The target is a glyoxalase from Polaribacter, or possibly one domain of it: MNKKERPVIQSIVNKSTTVTEKFQNEVIRPVIKMQHKLLIVLFEDYLFEKKIEFALVSKDKKSQKIQSILKTDLKFRTLILGCIVGCFSVEELKIYNANRSEFSKRINQIIIQRLQDTYSIN

The starting binder is a nanobody (VHH) of 113 residues: DVQLVESGGGLVQPGGSLRLSCAASESLLNIYFIAWYRQGPGEQRELVAVISISGRIKYADSVKGRFTISRDNAKNMVYLLMSNLRPEDTAVYYCNRKYYTPWGQGTQVTVSS

Computed backbone of the complex, before any changes:
């Protein structure tokens, strides 16, 4: 059975990329993109279980709700983080752990934006 | 990007039956939740029924026992079978991905003597 392939996202023209930005752009963002369909299913299942109705609220309220969920529901946030970190190689995990707090925040922020882009923006 | 097109509305007498259809522009296997909503005259849009790809179903209390939602993934169709219709079921019915906007044109159901 074939595993999911991690996409390569070409770096934008930004000559001053830090080690942290390099890991984000070369590892974190590709993994989040690879996991997109899984993230959608997990999020919609969460909405269904919590009886949250999105289709009847404004774009801005959807965006605020997504942010609130991912910032305050620690159980769900941990599940989502695990789905991303679980895709790392051991070498990538060493880099992640060397700056764990910052990378976990970046993962969460990127996922928030991805969900907002999916549900709240034309 | 996914378009859902409603059809099958019409005029029906109280107690009658009607089947609404929802045709998807792409495979239903890419759509986790699909729902029927309705909006009566002067009313806010409300959820009627929802079905997941795995077959989980939920109905509004006002339609339980009278309406049946189903999906046919091979035909890319979702159906709403409405039985024992009442005048208060008169509305424009919309099929949509449960958590998404925008809305389609809908299909009018009128229950009247």
């Amino acid at each position: 059975m074939n595993k999911k392939e991690r996409p390569v996202i070409q770096s934008i023209v930004n000559k001053s990329t830090t080690v942290t930005e390099k890991f984000q752009n070369e590892v974190i963002r590709p993994v989040i993109k690879m996991q997109h369909k899984l993230l959608i299913v997990l999020f919609e299942d969460y909405l269904f279980e919590k009886k949250i109705e999105f289709a009847l609220v404004s774009k801005d309220k959807k965006s605020q709700k997504i942010q609130s969920i991912l910032k305050t529901d620690l159980k769900f946030r941990t599940l989502i983080l695990g789905c991303i970190v679980g895709c790392f190689s051991v070498e990538e995990l060493k880099i992640y752990n060397a700056n764990r707090s910052e990378f976990s925040k970046r993962i969460n922020q990127i996922i928030i934006q991805r969900l907002q882009d999916t549900y709240s923006i034309n | 990007d996914v378009q859902l097109v409603e059809s099958g509305g019409g005029l029906v007498q109280p107690g009658g039956s009607l089947r609404l259809s929802c045709a998807a522009s792409e495979s239903l296997l890419n759509i986790y939740f699909i729902a029927w909503y309705r909006q009566g005259p002067g009313e806010q849009r409300e959820l009627v029924a929802v079905i997941s790809i795995s077959g989980r179903i939920k109905y509004a209390d006002s339609v339980k026992g009278r309406f049946t939602i189903s999906r046919d993934n091979a035909k890319n169709m979702v159906y709403l079978l409405m039985s024992n219709l009442r005048p208060e079921d008169t509305a424009v019915y919309y099929c949509n991905r449960k958590y998404y906007t925008p809305w389609g044109q809908g299909t009018q159901v009128t229950v009247s003597s």

The target site combines a helical stretch bearing acidic E44, D45 and E49 and nonpolar V41, L47 and F48 with a loop from K51 to V57. K62, T118, Y119 and N122 also line it. The starting nanobody meets this surface with all three CDRs, while its framework residues Y37, R45 and W103 gather around target L56. Numbering is sequential along each chain and follows no antibody scheme. All structures and outcomes are computed, and none has been tested experimentally. Each design is made from, and compared with, the best one so far, called the incumbent.

The first design, N30->R + R56->K, is predicted to be tolerated, without improving on the start. Position 30 in CDR1 gives up only a glancing contact with target K37. In CDR2, lysine keeps the arginine's salt bridge to target D45 and its contact with F48, and also pairs with E49. Either positive side chain seems to suit this acidic patch.

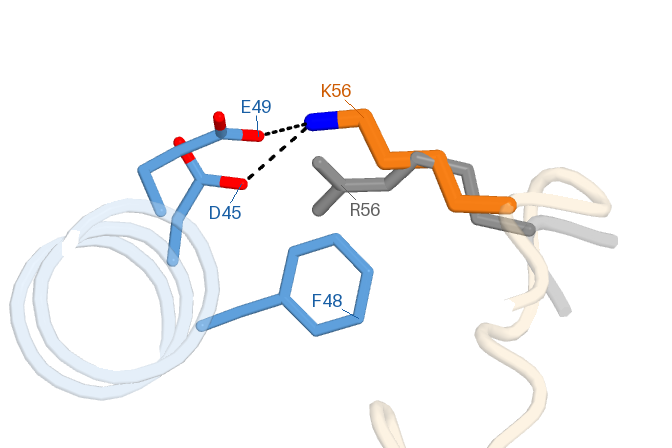
R56->K beside target D45, F48 and E49, with the old side chain in gray, the new one in orange and target residues in blue. Dashes in these pictures mark polar contacts in a single prediction; the description keeps to bonds found in a majority of the models.

With Y99->L + Y100->F in CDR3, the predicted effect is neutral and the start remains the incumbent. Leucine still touches target E44, L47, F54 and Y119, but cannot make the tyrosine's hydrogen bonds to the backbone of E44 and F48. F100 stays against target Y119 and loses the hydrogen bond to E44. The hydroxyls may be dispensable, or offset by new contacts from binder F33, K58 and K98.

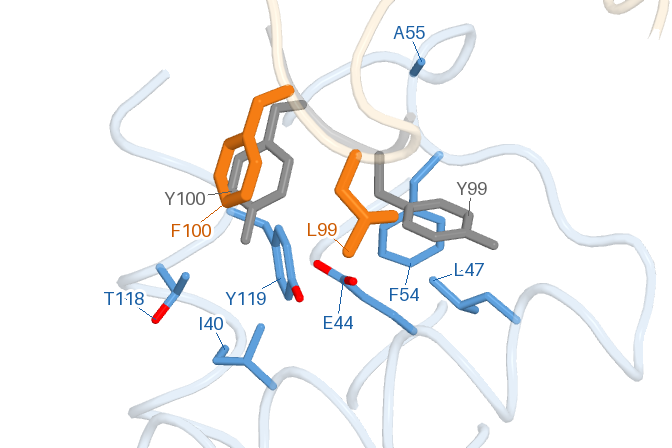
Y99->L + Y100->F among target E44, L47, F54, T118 and Y119.

F33->V + T101->R is less likely to bind, by the model. In the incumbent, F33 of CDR1 rests on target E44 and F48, and T101 of CDR3 just reaches A55 and K62. The new design cannot be placed reliably, so its contacts offer no explanation. Losing the ring and bringing a positive charge near target K62 are both plausible costs.

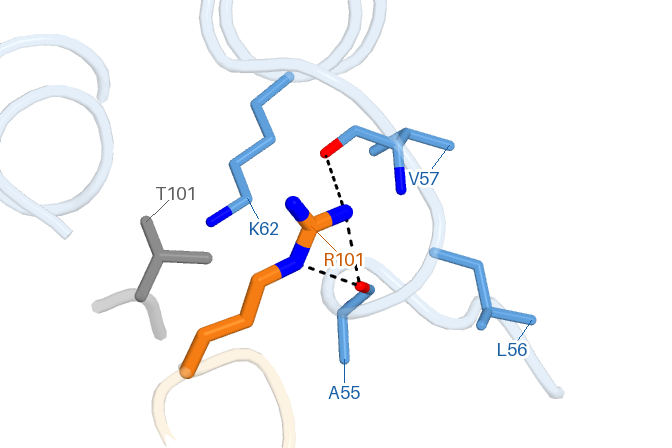
T101->R with target A55, L56, V57 and K62.

Y32->R + Y100->A is predicted to be damaging. It removes a CDR1 ring that covers target V41 and a CDR3 ring that lies against T118 and Y119 while hydrogen bonding to E44. No dependable binding mode emerges. Lost aromatic surface may be responsible, but the substitutions cannot be judged separately.

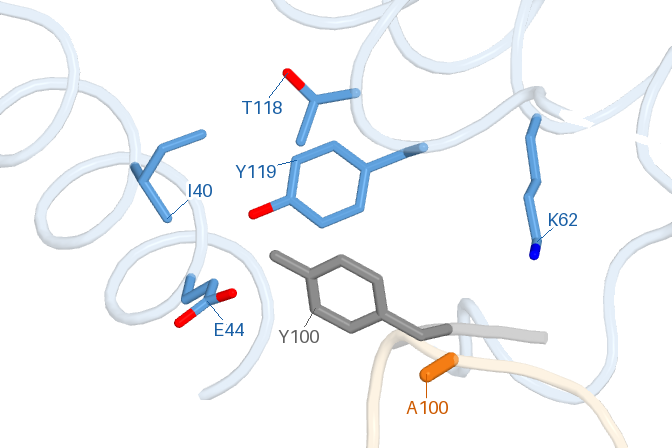
Y100->A near target I40, E44, T118 and Y119.

With K58->D + Y99->F, the modelled interface improves, and this design becomes the incumbent. K58 in CDR2 sits close to the like charge of target K51, whereas aspartate forms a salt bridge with it and also touches F48. F99 gives up the tyrosine's hydrogen bonds but nestles among target E44, L47, F48, F54 and Y119. Relief of repulsion and a better match to a largely nonpolar pocket may each contribute.

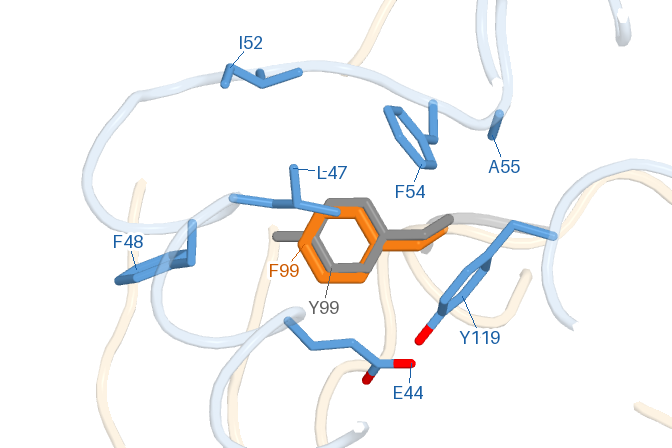
Y99->F surrounded by target E44, L47, F48, F54 and Y119.

The predicted effect of R56->G is negative. In the incumbent, this arginine forms salt bridges with target D45 and E49 and leans on F48. Glycine has no side chain and keeps no stable contact. Because the substitution stands alone, it suggests that the side chain at 56 matters, although added loop flexibility could also play a part.

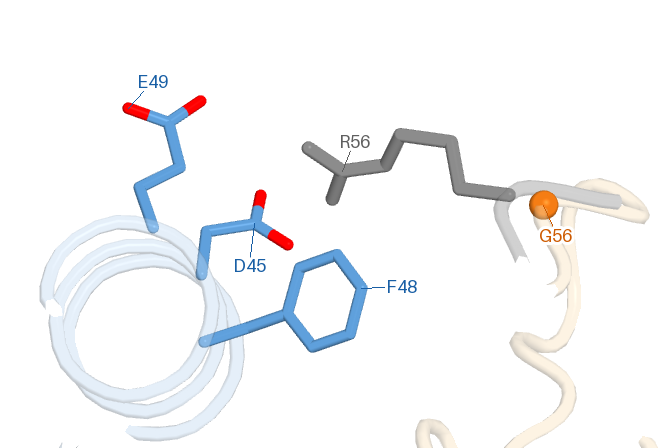
R56->G opposite target D45, F48 and E49.

Under Y32->D + K98->D, the modelled interface deteriorates sharply. The incumbent's Y32 covers target V41, and its K98 in CDR3 pairs with target E53. The model finds no trustworthy placement for the new design. Repulsion is a reasonable inference, since both aspartates would face an already acidic surface.

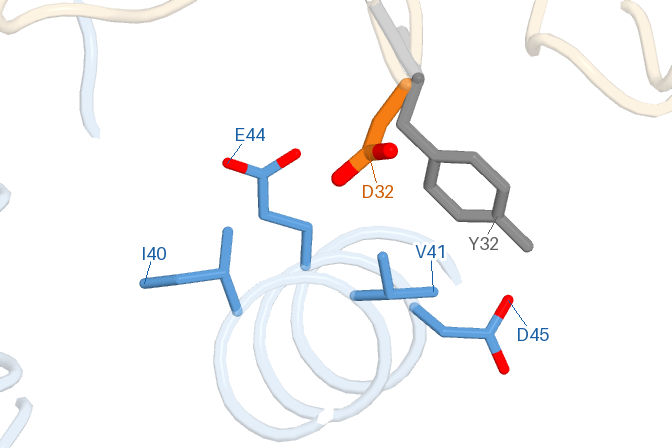
Y32->D, with the variant laid onto the incumbent's pose, near target V41, E44 and D45.

Y32->H + P102->R is predicted to be advantageous, and both substitutions are carried forward. Histidine keeps the tyrosine's contact with target V41, reaches E44 and hydrogen bonds to D45. A compact polar ring seems well suited to this border between nonpolar and acidic surface. In CDR3, R102 only grazes target N122, where proline has no lasting contact. The contacts point toward H32, but its contribution is not isolated.

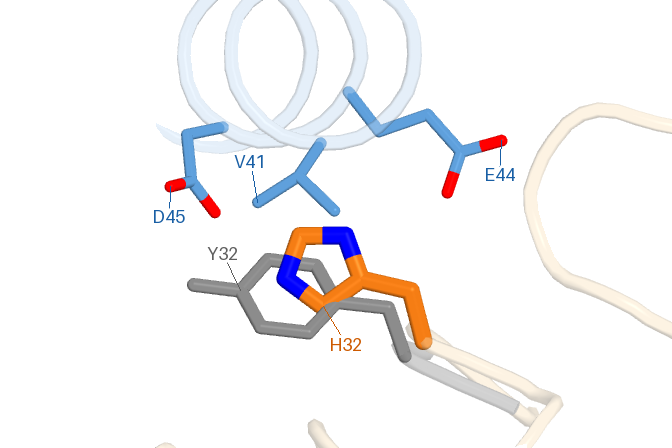
Y32->H against target V41, E44 and D45.

K98->A + Y100->M is about as likely to bind as the incumbent, by the model, and is not retained. Alanine loses the salt bridge to target E53, and binder Y37 also leaves that residue as binder L47 comes into contact with it. Methionine stays on target Y119 without the hydrogen bond to E44 or the contact with N122. These polar interactions appear less important than the structure would suggest.

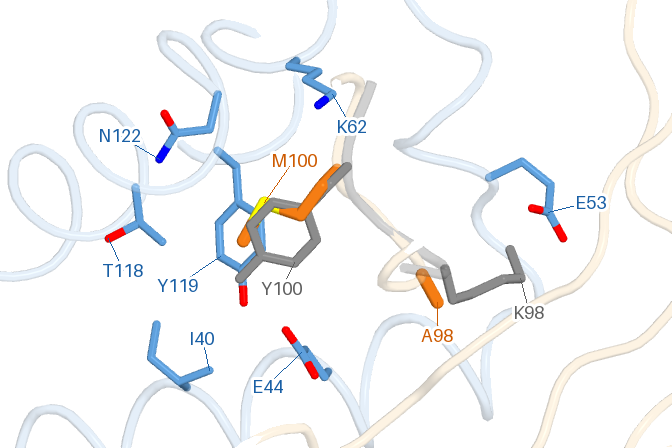
K98->A + Y100->M with target E44, E53, Y119 and N122.

For H32->W + R56->W, the predicted effect is strongly negative. W32 still touches target V41 and hydrogen bonds to D45. W56 stays on target F48 but cannot form salt bridges with D45 and E49, and nearby binder D58 loses hold of F48 and K51. Most of the visible loss is in CDR2, though the extra bulk at 32 may also cost something.

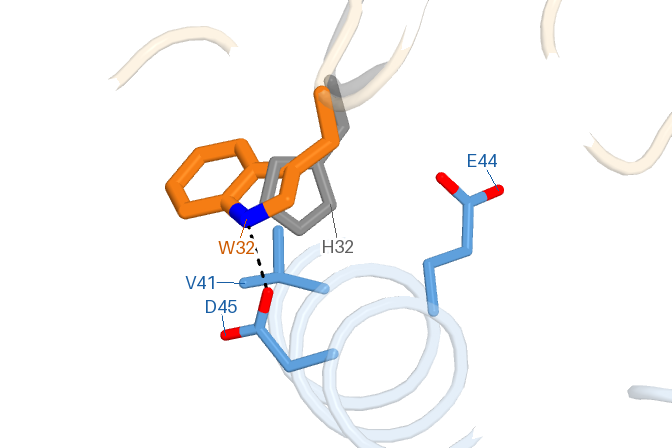
H32->W beside target V41, E44 and D45.

T101->S is more likely to bind, by the model, and gives the new incumbent. Threonine rests against target A55 and hydrogen bonds to the backbone of N122. Serine keeps the main-chain bond to N122, while its hydroxyl bonds to target K62 and the backbone of A55. Removing the methyl group probably lets the hydroxyl turn toward these partners. The gain comes despite binder H32 losing contact with target E44.

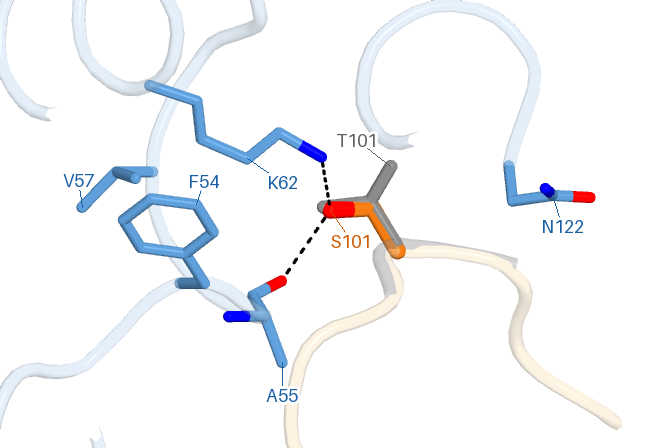
T101->S among target A55, K62 and N122.

F33->L is predicted to be severely damaging. Phenylalanine spans target E44, D45 and F48, whereas leucine reaches only E44 and F48, and binder H32 takes up the contact with D45. So small a change in contacts does not fully explain the outcome. A broad, flat ring may fit against the helix and F48 in a way that a branched side chain cannot, consistent with the earlier design containing valine.

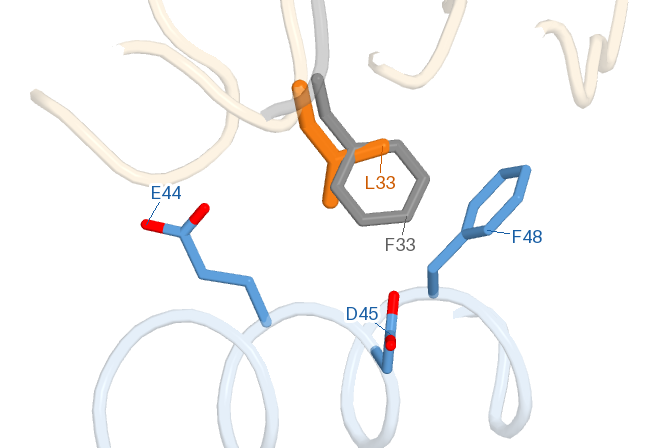
F33->L facing target E44, D45 and F48.

With R56->H + N96->F, the modelled interface deteriorates. Histidine, shorter and mostly uncharged, keeps contact with target F48 but loses the salt bridges to D45 and E49. Binder D58 also parts from target K51. In CDR3, F96 sits more fully on target A55 than asparagine does, while binder Y37 slips off L56. The result fits a need for positive charge at 56, although F96 may share responsibility.

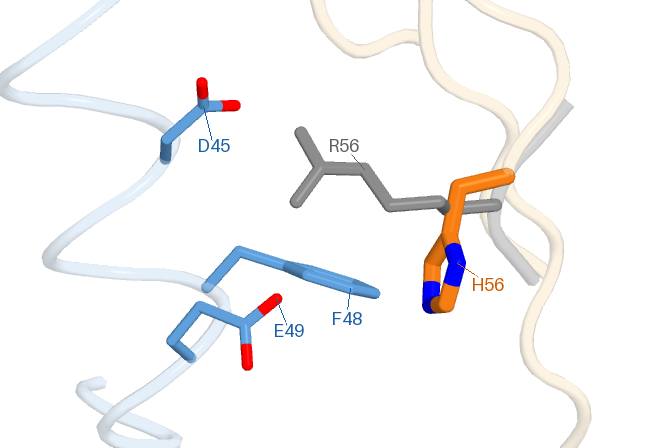
R56->H near target D45, F48 and E49.

D58->E + F99->L is far less likely to bind, by the model. Glutamate preserves the aspartate's contacts with target F48 and K51. Leucine gains target F43, Y119 and a backbone hydrogen bond to K62, but leaves F48. Its CDR3 neighbours Y100 and S101 lose their hydrogen bonds to target E44 and N122, respectively, suggesting a shift of the loop. Since L99 is tolerated in an earlier design, any harm from it probably depends on context, and E58 cannot be excluded.

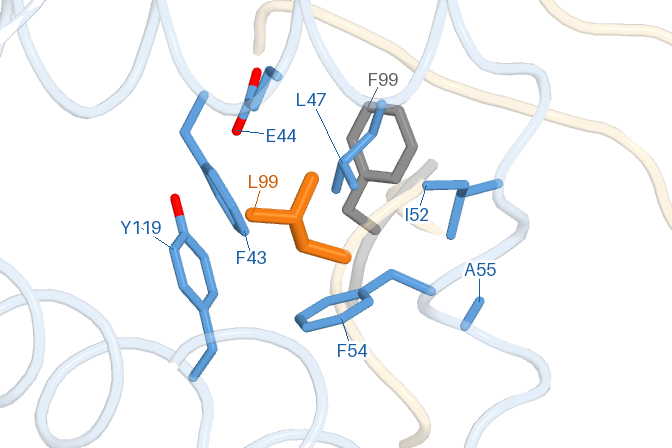
F99->L among target F43, E44, L47, F54 and Y119.

R56->K + D58->S leaves the modelled interface about as good as before, and the incumbent stands. Lysine again pairs with target D45 and E49 and lies along F48. Serine touches target F48 but forms no salt bridge with K51. Avoiding a positive charge at 58 may therefore matter more than supplying a negative one.

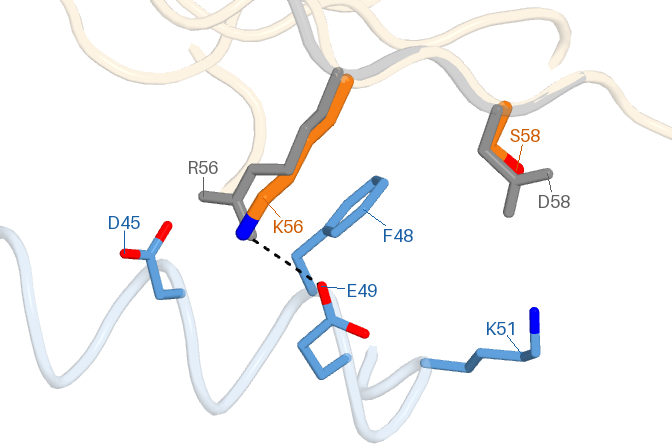
R56->K + D58->S with target D45, F48, E49 and K51.

F99->W has a negative predicted effect. Tryptophan keeps the phenylalanine's contacts with target E44, L47, F48 and F54 and adds Y119, so the contacts do not account for the decline. The larger ring may simply fit the pocket less comfortably.

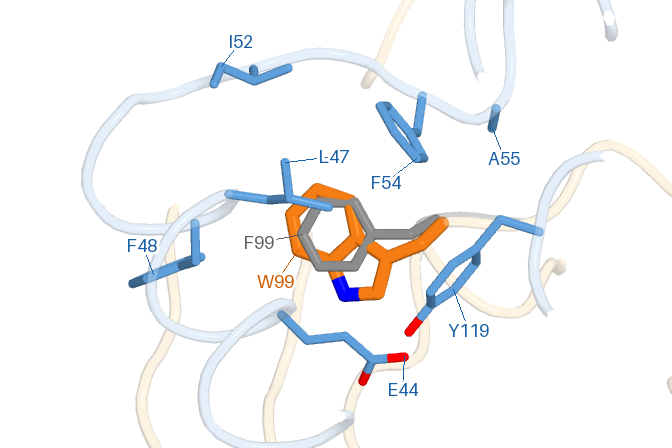
F99->W amid target E44, L47, F48, F54 and Y119.

The best design overall carries Y32->H + K58->D + Y99->F + T101->S + P102->R. By the model it is far more likely to bind than the start, although its interface is predicted with only moderate confidence. Its sequence is: DVQLVESGGGLVQPGGSLRLSCAASESLLNIHFIAWYRQGPGEQRELVAVISISGRIDYADSVKGRFTISRDNAKNMVYLLMSNLRPEDTAVYYCNRKFYSRWGQGTQVTVSS

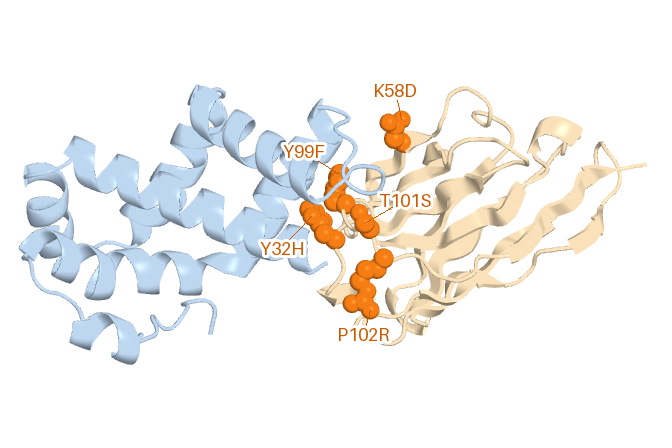
The whole final complex, with the target in pale blue, the binder in pale orange and the side chains that differ from the start as orange spheres.

The predictions favor a binder that surrounds target F48 and complements the charges beside it. The clearest preferences are phenylalanine at binder position 33 and a long, positive side chain, arginine or lysine, at 56 to meet target D45 and E49. At 99, phenylalanine is the best-supported choice for the pocket around target L47 and F54. At 101, serine is favored for hydrogen bonding to target K62 and the A55 backbone. Paired substitutions support histidine at 32, facing target V41 and D45, and aspartate or serine at 58, near target K51. Binder positions 98 and 100 seem more permissive, accepting alanine at 98 and phenylalanine or methionine at 100. Framework Y37, R45 and W103 cover the target loop around L56, but are never varied.

The predictions argue against losing the ring at 33, losing the charge at 56 and enlarging 99 to tryptophan. Less directly, they disfavor lysine at 58, aspartates at 32 and 98 together, and removing the rings at 32 and 100 together. Added contacts alone do not ensure a better modelled interface, and side-chain shape and charge appear to be the better guides.